Q: An arginine sits among aromatic side chains on one helix of the target, a HEPN domain-containing protein from Cyanophyceae. How does this 63-residue minibinder meet it?

Target: MKPKSQKLIAKAQESYQAAQVLNEQGFYDFAASRAYYGMFYIAEAFLWEQDLTFSSHGAVIAAFGRDIAKKWIVPLEFHRFLINAQNKRATADYSVDDDLKITDVEVEILLDHCQQFISFATENL

Starting binder: SNRPPLNEEQLSELMTLAILAARLYLEEAEEDAKHASNGEEILAKARRDVARLFSGVMAKIAQ

Folding the sequences together gives this model.
């Protein structure tokens, strides 16, 4: 495992830990953002093991689907999990609109998916 | 999960993790801003979001 991939996994673990406490304390939009970034850092770690980097969220997510999930390096559903997390983060990042607030149930789903990303990376990278 | 007032140890943990989340959030926004035509808007929003997070944390402390 490359040093940058190790740092990305560590950032994912920190993000997951922060997301859990933020969710418990009712900071759902910040928790959703941390859970998304936890998964995003793991996606970047898998791509970096292939010597790939990208300058946008969309490019990372597309490449994760194409170059990682479709090639069975991770479970295929991880691409869907990452896309869902991006969508929920974008909704949460409109925090000035109460009609678009993310719920604790939705955050718990993101936390479960983030934990699966981290566990898979620690076992397989 | 929630609603009892936090004890001092739980408040310290919340503050520590909020500081960590804010540092990562600002770092992420700075990176996004490098590659966006609206980079100053991205940074301004990120600073407002962090301010809102700590306002919420301070409200927890006041309970």
């Amino acid at each position: 495992m490359k040093p940058k991939s190790q740092k990305l996994i560590a950032k994912a673990q920190e993000s997951y830990q922060a997301a859990q406490v933020l969710n418990e304390q009712g900071f759902y939009d910040f928790a959703a953002s941390r859970a998304y970034y936890g998964m995003f850092y793991i996606a970047e770690a898998f791509l970096w093991e292939q010597d790939l980097t990208f300058s946008s969220h969309g490019a990372v997510i597309a490449a994760f689907g194409r170059d990682i999930a479709k090639k069975w390096i991770v479970p295929l559903e991880f691409h869907r999990f990452l896309i869902n997390a991006q969508n929920k983060r974008a909704t949460a990042d409109y925090s000035v609109d109460d009609d678009l607030k993310i719920t604790d149930v939705e955050v718990e789903i993101l936390l479960d998916h983030c934990q699966q990303f981290i566990s898979f990376a620690t076992e397989n990278l | 999960s929630n609603r009892p007032p936090l004890n001092e140890e739980q408040l310290s943990e919340l503050m520590t993790l909020a500081i960590l989340a804010a540092r990562l959030y600002l770092e992420e926004a700075e990176e996004d801003a490098k590659h966006a035509s609206n980079g100053e808007e991205i940074l301004a929003k990120a600073r407002r979001d962090v301010a809102r997070l700590f306002s919420g944390v301070m409200a927890k402390i006041a309970q």

A: That arginine, R34, forms a salt bridge with E28 on the binder's first helix, while the second helix covers target F27 and F30. All structures and outcomes here come from computation rather than measurement. Each trial alters the working design, the best so far.

Q: How does L6N with G56V stack up against the start?

A: Far behind in predicted binding. Binder loop residue 6 lets go of target Q25, valine on the second helix presses against target F27, and the pose shifts. The added bulk may displace the binder, but neither substitution is tested alone.

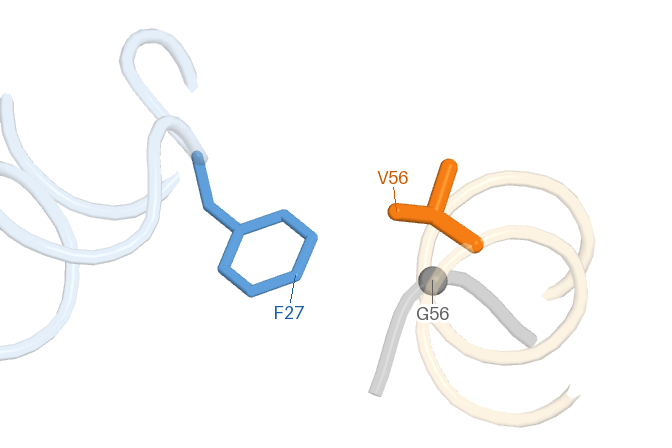
G56V beside target F27, with the old side chain gray, the new one orange and target residues blue. These views use one predicted model apiece and draw its polar contacts as dashes; the discussion ignores those that don't recur across predictions.

Q: Does L17A make the binder less effective?

A: No, it is predicted to be more effective, and becomes the working design. On the first helix, alanine keeps leucine's contacts with target A18 and V21 and drops Q17. A small side chain appears sufficient, though the contacts don't explain the gain.

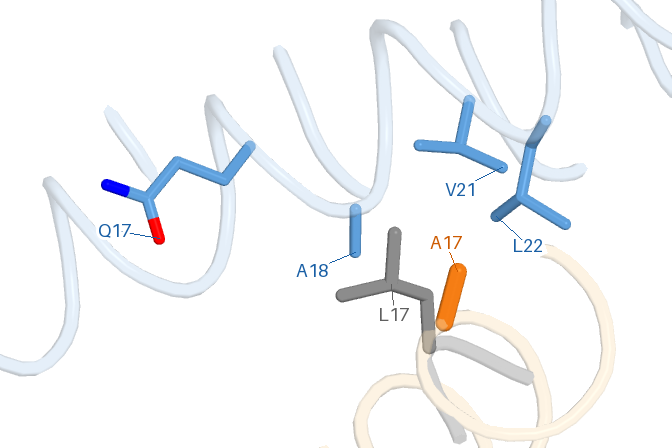
L17A with target Q17, A18, V21 and L22.

Q: What is the expected outcome of L11K with K60R?

A: Probably improved binding, and both carry forward. Binder position 11, on the first helix, has no lasting contact either way. On the second helix, K60 lies against target Q25 and F27 and hydrogen-bonds to the Q25 backbone; arginine retains only a hydrogen bond to Q25. Neither substitution can take sole credit.

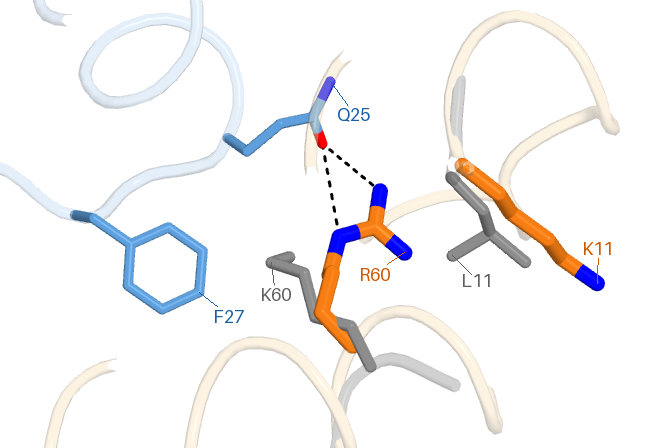
K60R and L11K, with target Q25 and F27.

Q: Briefly: L6M with A21L, and binding?

A: They impair it, by prediction. Methionine firms up a faint contact with target Q25, and leucine on the first helix reaches target F30 as well as R34. Binder E13 and K45 lose packing, however, so local gains may cost fit elsewhere.

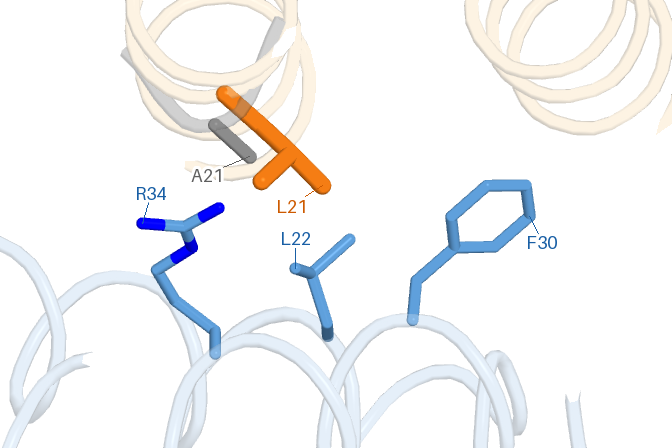
A21L with target L22, F30 and R34.

Q: Would E28Y with K45M tighten or loosen the grip?

A: Loosen it greatly, in the model. Tyrosine lies against target Y37, F40 and Y41 and hydrogen-bonds to E44, but forfeits glutamate's R34 salt bridge and Y41 hydrogen bond. On the second helix, methionine trades a salt bridge with target D93 for contact with Y94. Losing both charge pairs plausibly explains the drop.

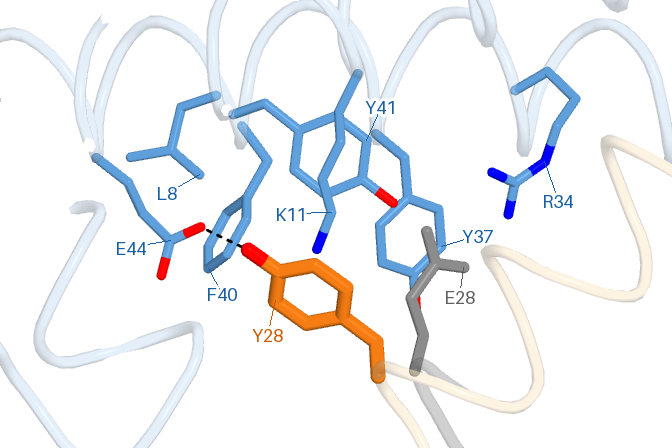
E28Y with target R34, Y37, F40, Y41 and E44.

Q: How does L20I fare?

A: About equally in predicted binding, so leucine stays. This first-helix residue keeps touching target E14 and adds A18, while binder K45 loses target D93.

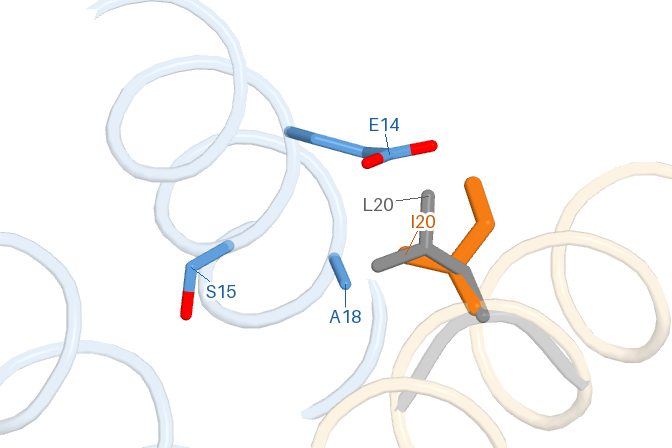
L20I with target E14, S15 and A18.

Q: How does A17F with D32N stack up against the working design?

A: Roughly level, as computed. Phenylalanine regains target Q17, and asparagine on the first helix hydrogen-bonds to target Y37 as well as H57. Position 17 appears to accept bulk, so size alone doesn't explain alanine's advantage over leucine.

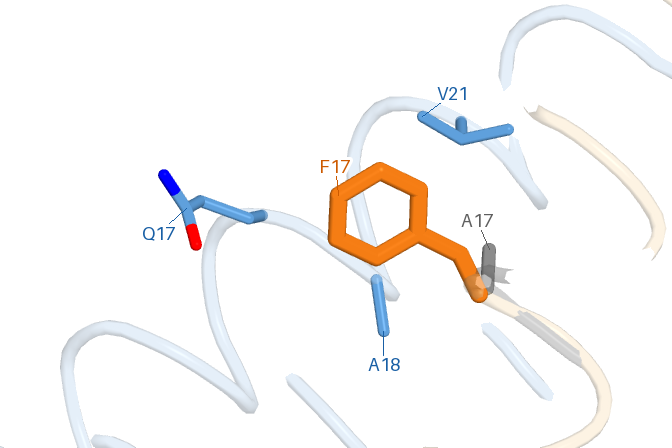
A17F with target Q17, A18 and V21.

Q: Does E13D with L53R render the binder less effective?

A: Yes, far less, by prediction. The shorter aspartate on the first helix only grazes target V21. Arginine on the second keeps leucine's contact with target F30 and pairs with D29 and D93, but binder K45 and R23 lose their salt bridges. A charge may suit this aromatic patch poorly.

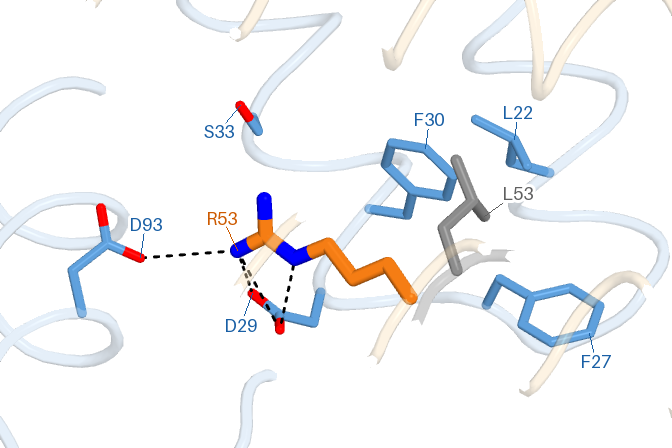
L53R with target F27, D29, F30 and D93.

Q: What is expected from L20T with G56L?

A: Probably unchanged binding. Threonine touches target A18 besides E14, and leucine covers target F27 and F30 where glycine hardly reaches F27. Binder position 56 can therefore take a side chain, which argues against bulk alone explaining the L6N and G56V result.

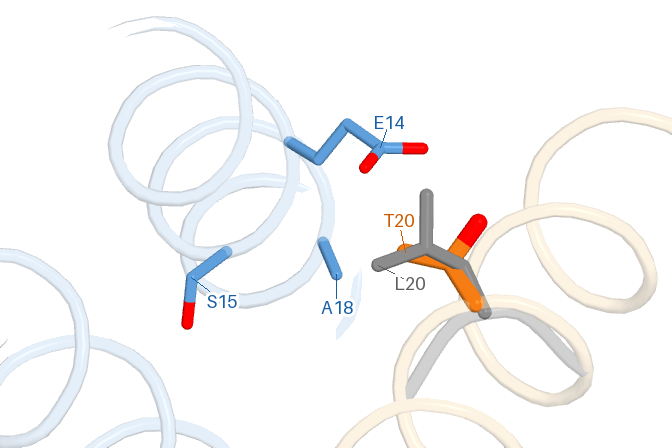
L20T with target E14, S15 and A18.

Q: Briefly: R3L with E13K?

A: No predicted effect. Binder loop residue 3 loses hydrogen bonds to target Y28 and the E24 backbone. Lysine turns a like-charge encounter with target E24 into a salt bridge, but the pair brings no net gain.

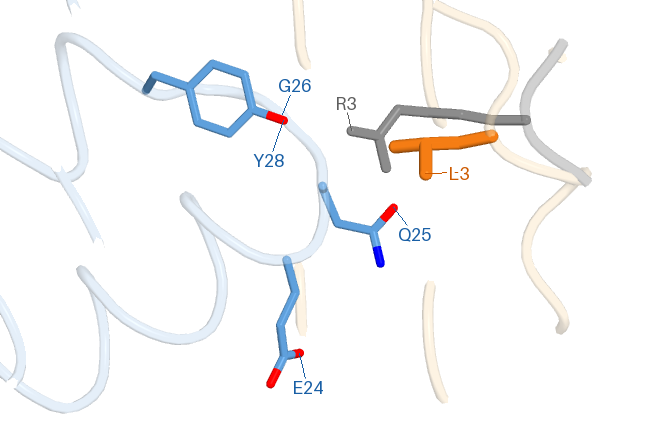
R3L with target E24, Q25, G26 and Y28.

Q: Would R3L with H35N tighten or loosen the grip?

A: Neither, the prediction suggests. Leucine again rests on target Q25 without arginine's hydrogen bonds, and asparagine on the first helix nearly loses histidine's contact with target S55. Those interactions look dispensable.

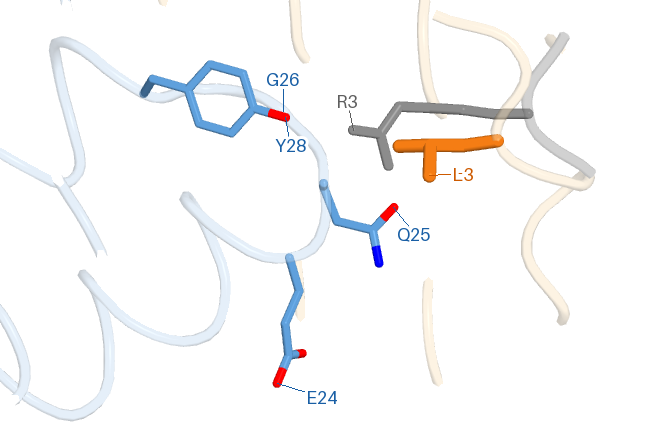
R3L beside target E24, Q25, G26 and Y28.

Q: How does A21W with R60T fare?

A: About equally, as modelled. Tryptophan extends from target R34 to L22 and F30, hydrogen-bonding to the F30 backbone, while threonine gives up the hydrogen bond to target Q25. Binder E28 and K45 lose their salt bridges, so the new packing may compensate, and broken charge pairs may be only part of the story for E28Y with K45M.

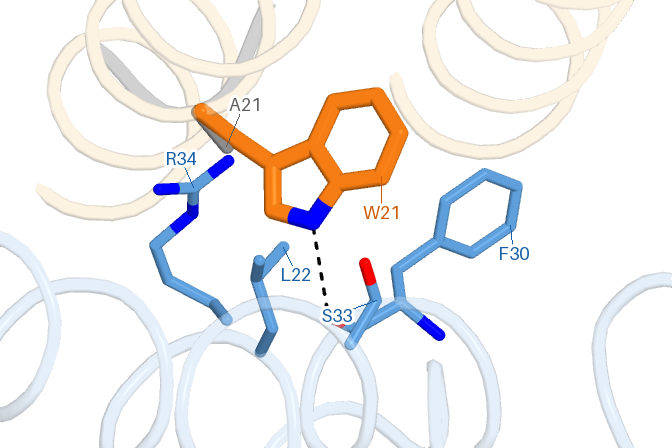
A21W with target L22, F30, S33 and R34.

Q: How does V57M with R60Y stack up?

A: Behind the working design in predicted binding. On the second helix, methionine largely loses valine's hold on target F27, while tyrosine lies against target Q25 and F27 without arginine's hydrogen bond. Binder E13 and R23 also lose contacts. Either substitution could be responsible.

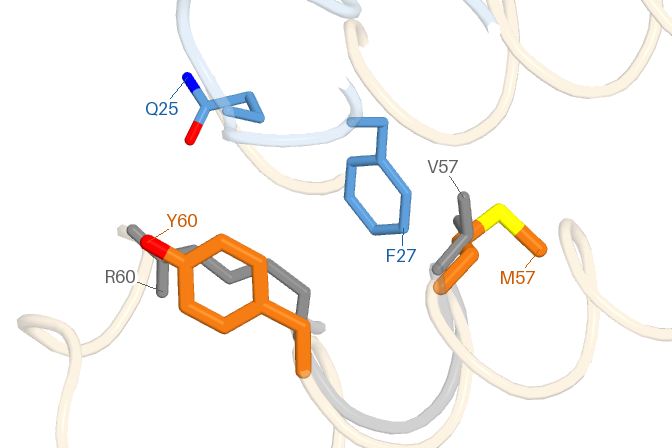
R60Y and V57M with target Q25 and F27.

Q: Does R3S with R23V make the binder less effective?

A: No, it is computed to be equally effective. Serine gives up arginine's contacts with target E24, Q25 and Y28, and valine on the first helix loses the salt bridge to target E14. Binder L6 settles against Q25, perhaps compensating.

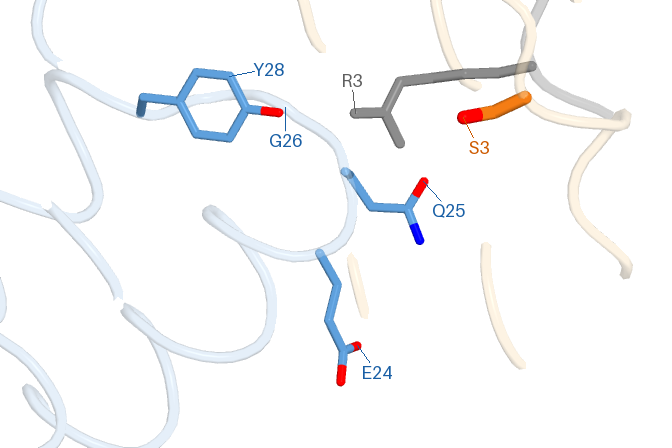
R3S with target E24, Q25, G26 and Y28.

Q: What is the expected outcome of L20T with L53K?

A: Probably diminished binding. Threonine again adds target A18. Lysine stays on target F30 and pairs with D93, while binder K45 loses D93 and binder R52 leaves F30. Since L20T is tolerated alongside G56L, and the L53R variant shows similar losses, the charge at 53 is the likelier cause.

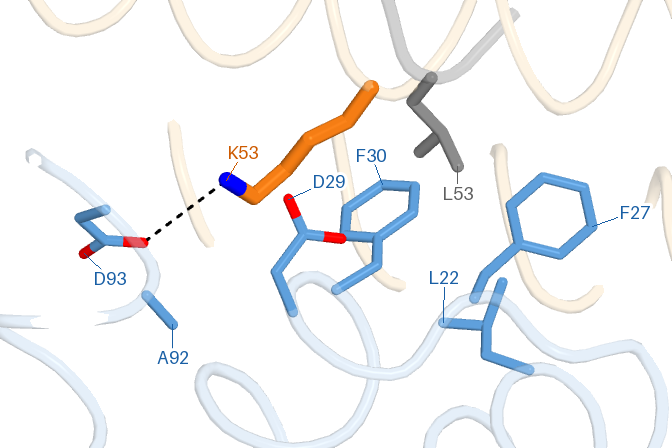
L53K with target F27, D29, F30 and D93.

Q: Briefly: R3S alone?

A: No effect on predicted binding. Binder residue 3 again leaves the target as binder L6 meets target Q25. In isolation, this indicates that the arginine's hydrogen bonds are not essential.

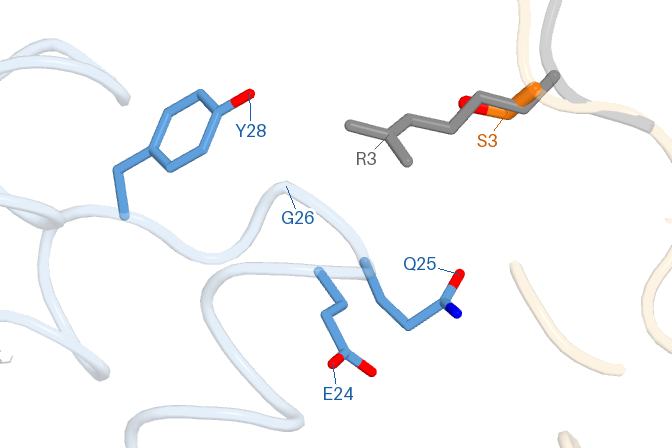
R3S beside target E24, Q25, G26 and Y28.

Q: Would R3N with L20I tighten or loosen the grip?

A: Neither is expected. Asparagine keeps none of arginine's contacts, and isoleucine touches target A18 along with E14, consistent with the earlier tolerance at both positions.

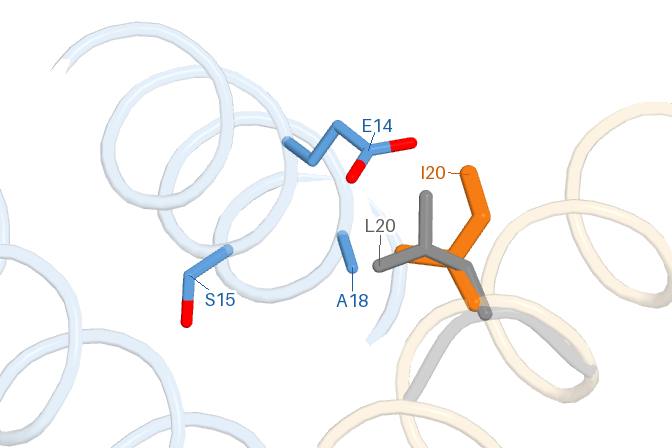
L20I beside target E14, S15 and A18.

Q: Which design ranks best overall?

A: The one carrying L11K, L17A and K60R. It is predicted to bind far better than the start, with a confidently modelled interface.

Its sequence: SNRPPLNEEQKSELMTAAILAARLYLEEAEEDAKHASNGEEILAKARRDVARLFSGVMARIAQ

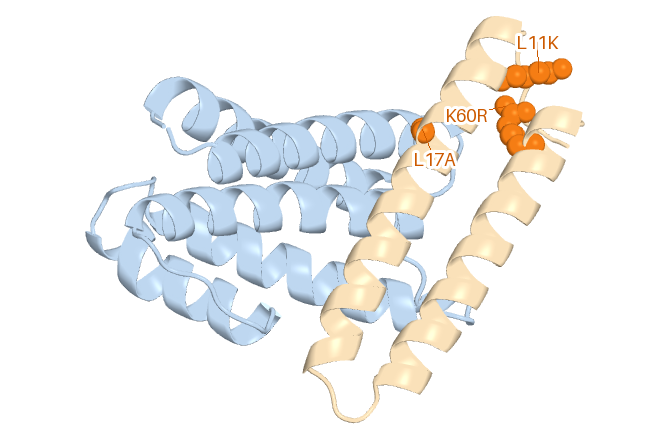
The whole complex, target pale blue and binder pale orange, with L11K, L17A and K60R as orange spheres.

Q: What does this target want from a binder?

A: The predictions favor nonpolar cover for its hydrophobic patch: binder L14 and A17 over target A18, V21 and F27, with binder L53 on F30 and V57 on F27. Alanine beats leucine at 17, although phenylalanine is tolerated alongside D32N.

Around that patch, they favor keeping polar partners: binder E28 against target R34 and Y41, binder K45 near target D93, and binder R60 at target Q25, whose benefit is seen only together with L11K. Binder E27 and R52 pair with target K11 and D29, though no trial varies them. Binder positions 3, 20, 23 and 35 accept the substitutions tried.

The predictions disfavor a positive charge at binder position 53, and the pairs E28Y with K45M, L6N with G56V, L6M with A21L, and V57M with R60Y. Each of those variants gains contacts somewhere yet ranks lower, so a new contact is best judged together with what it displaces.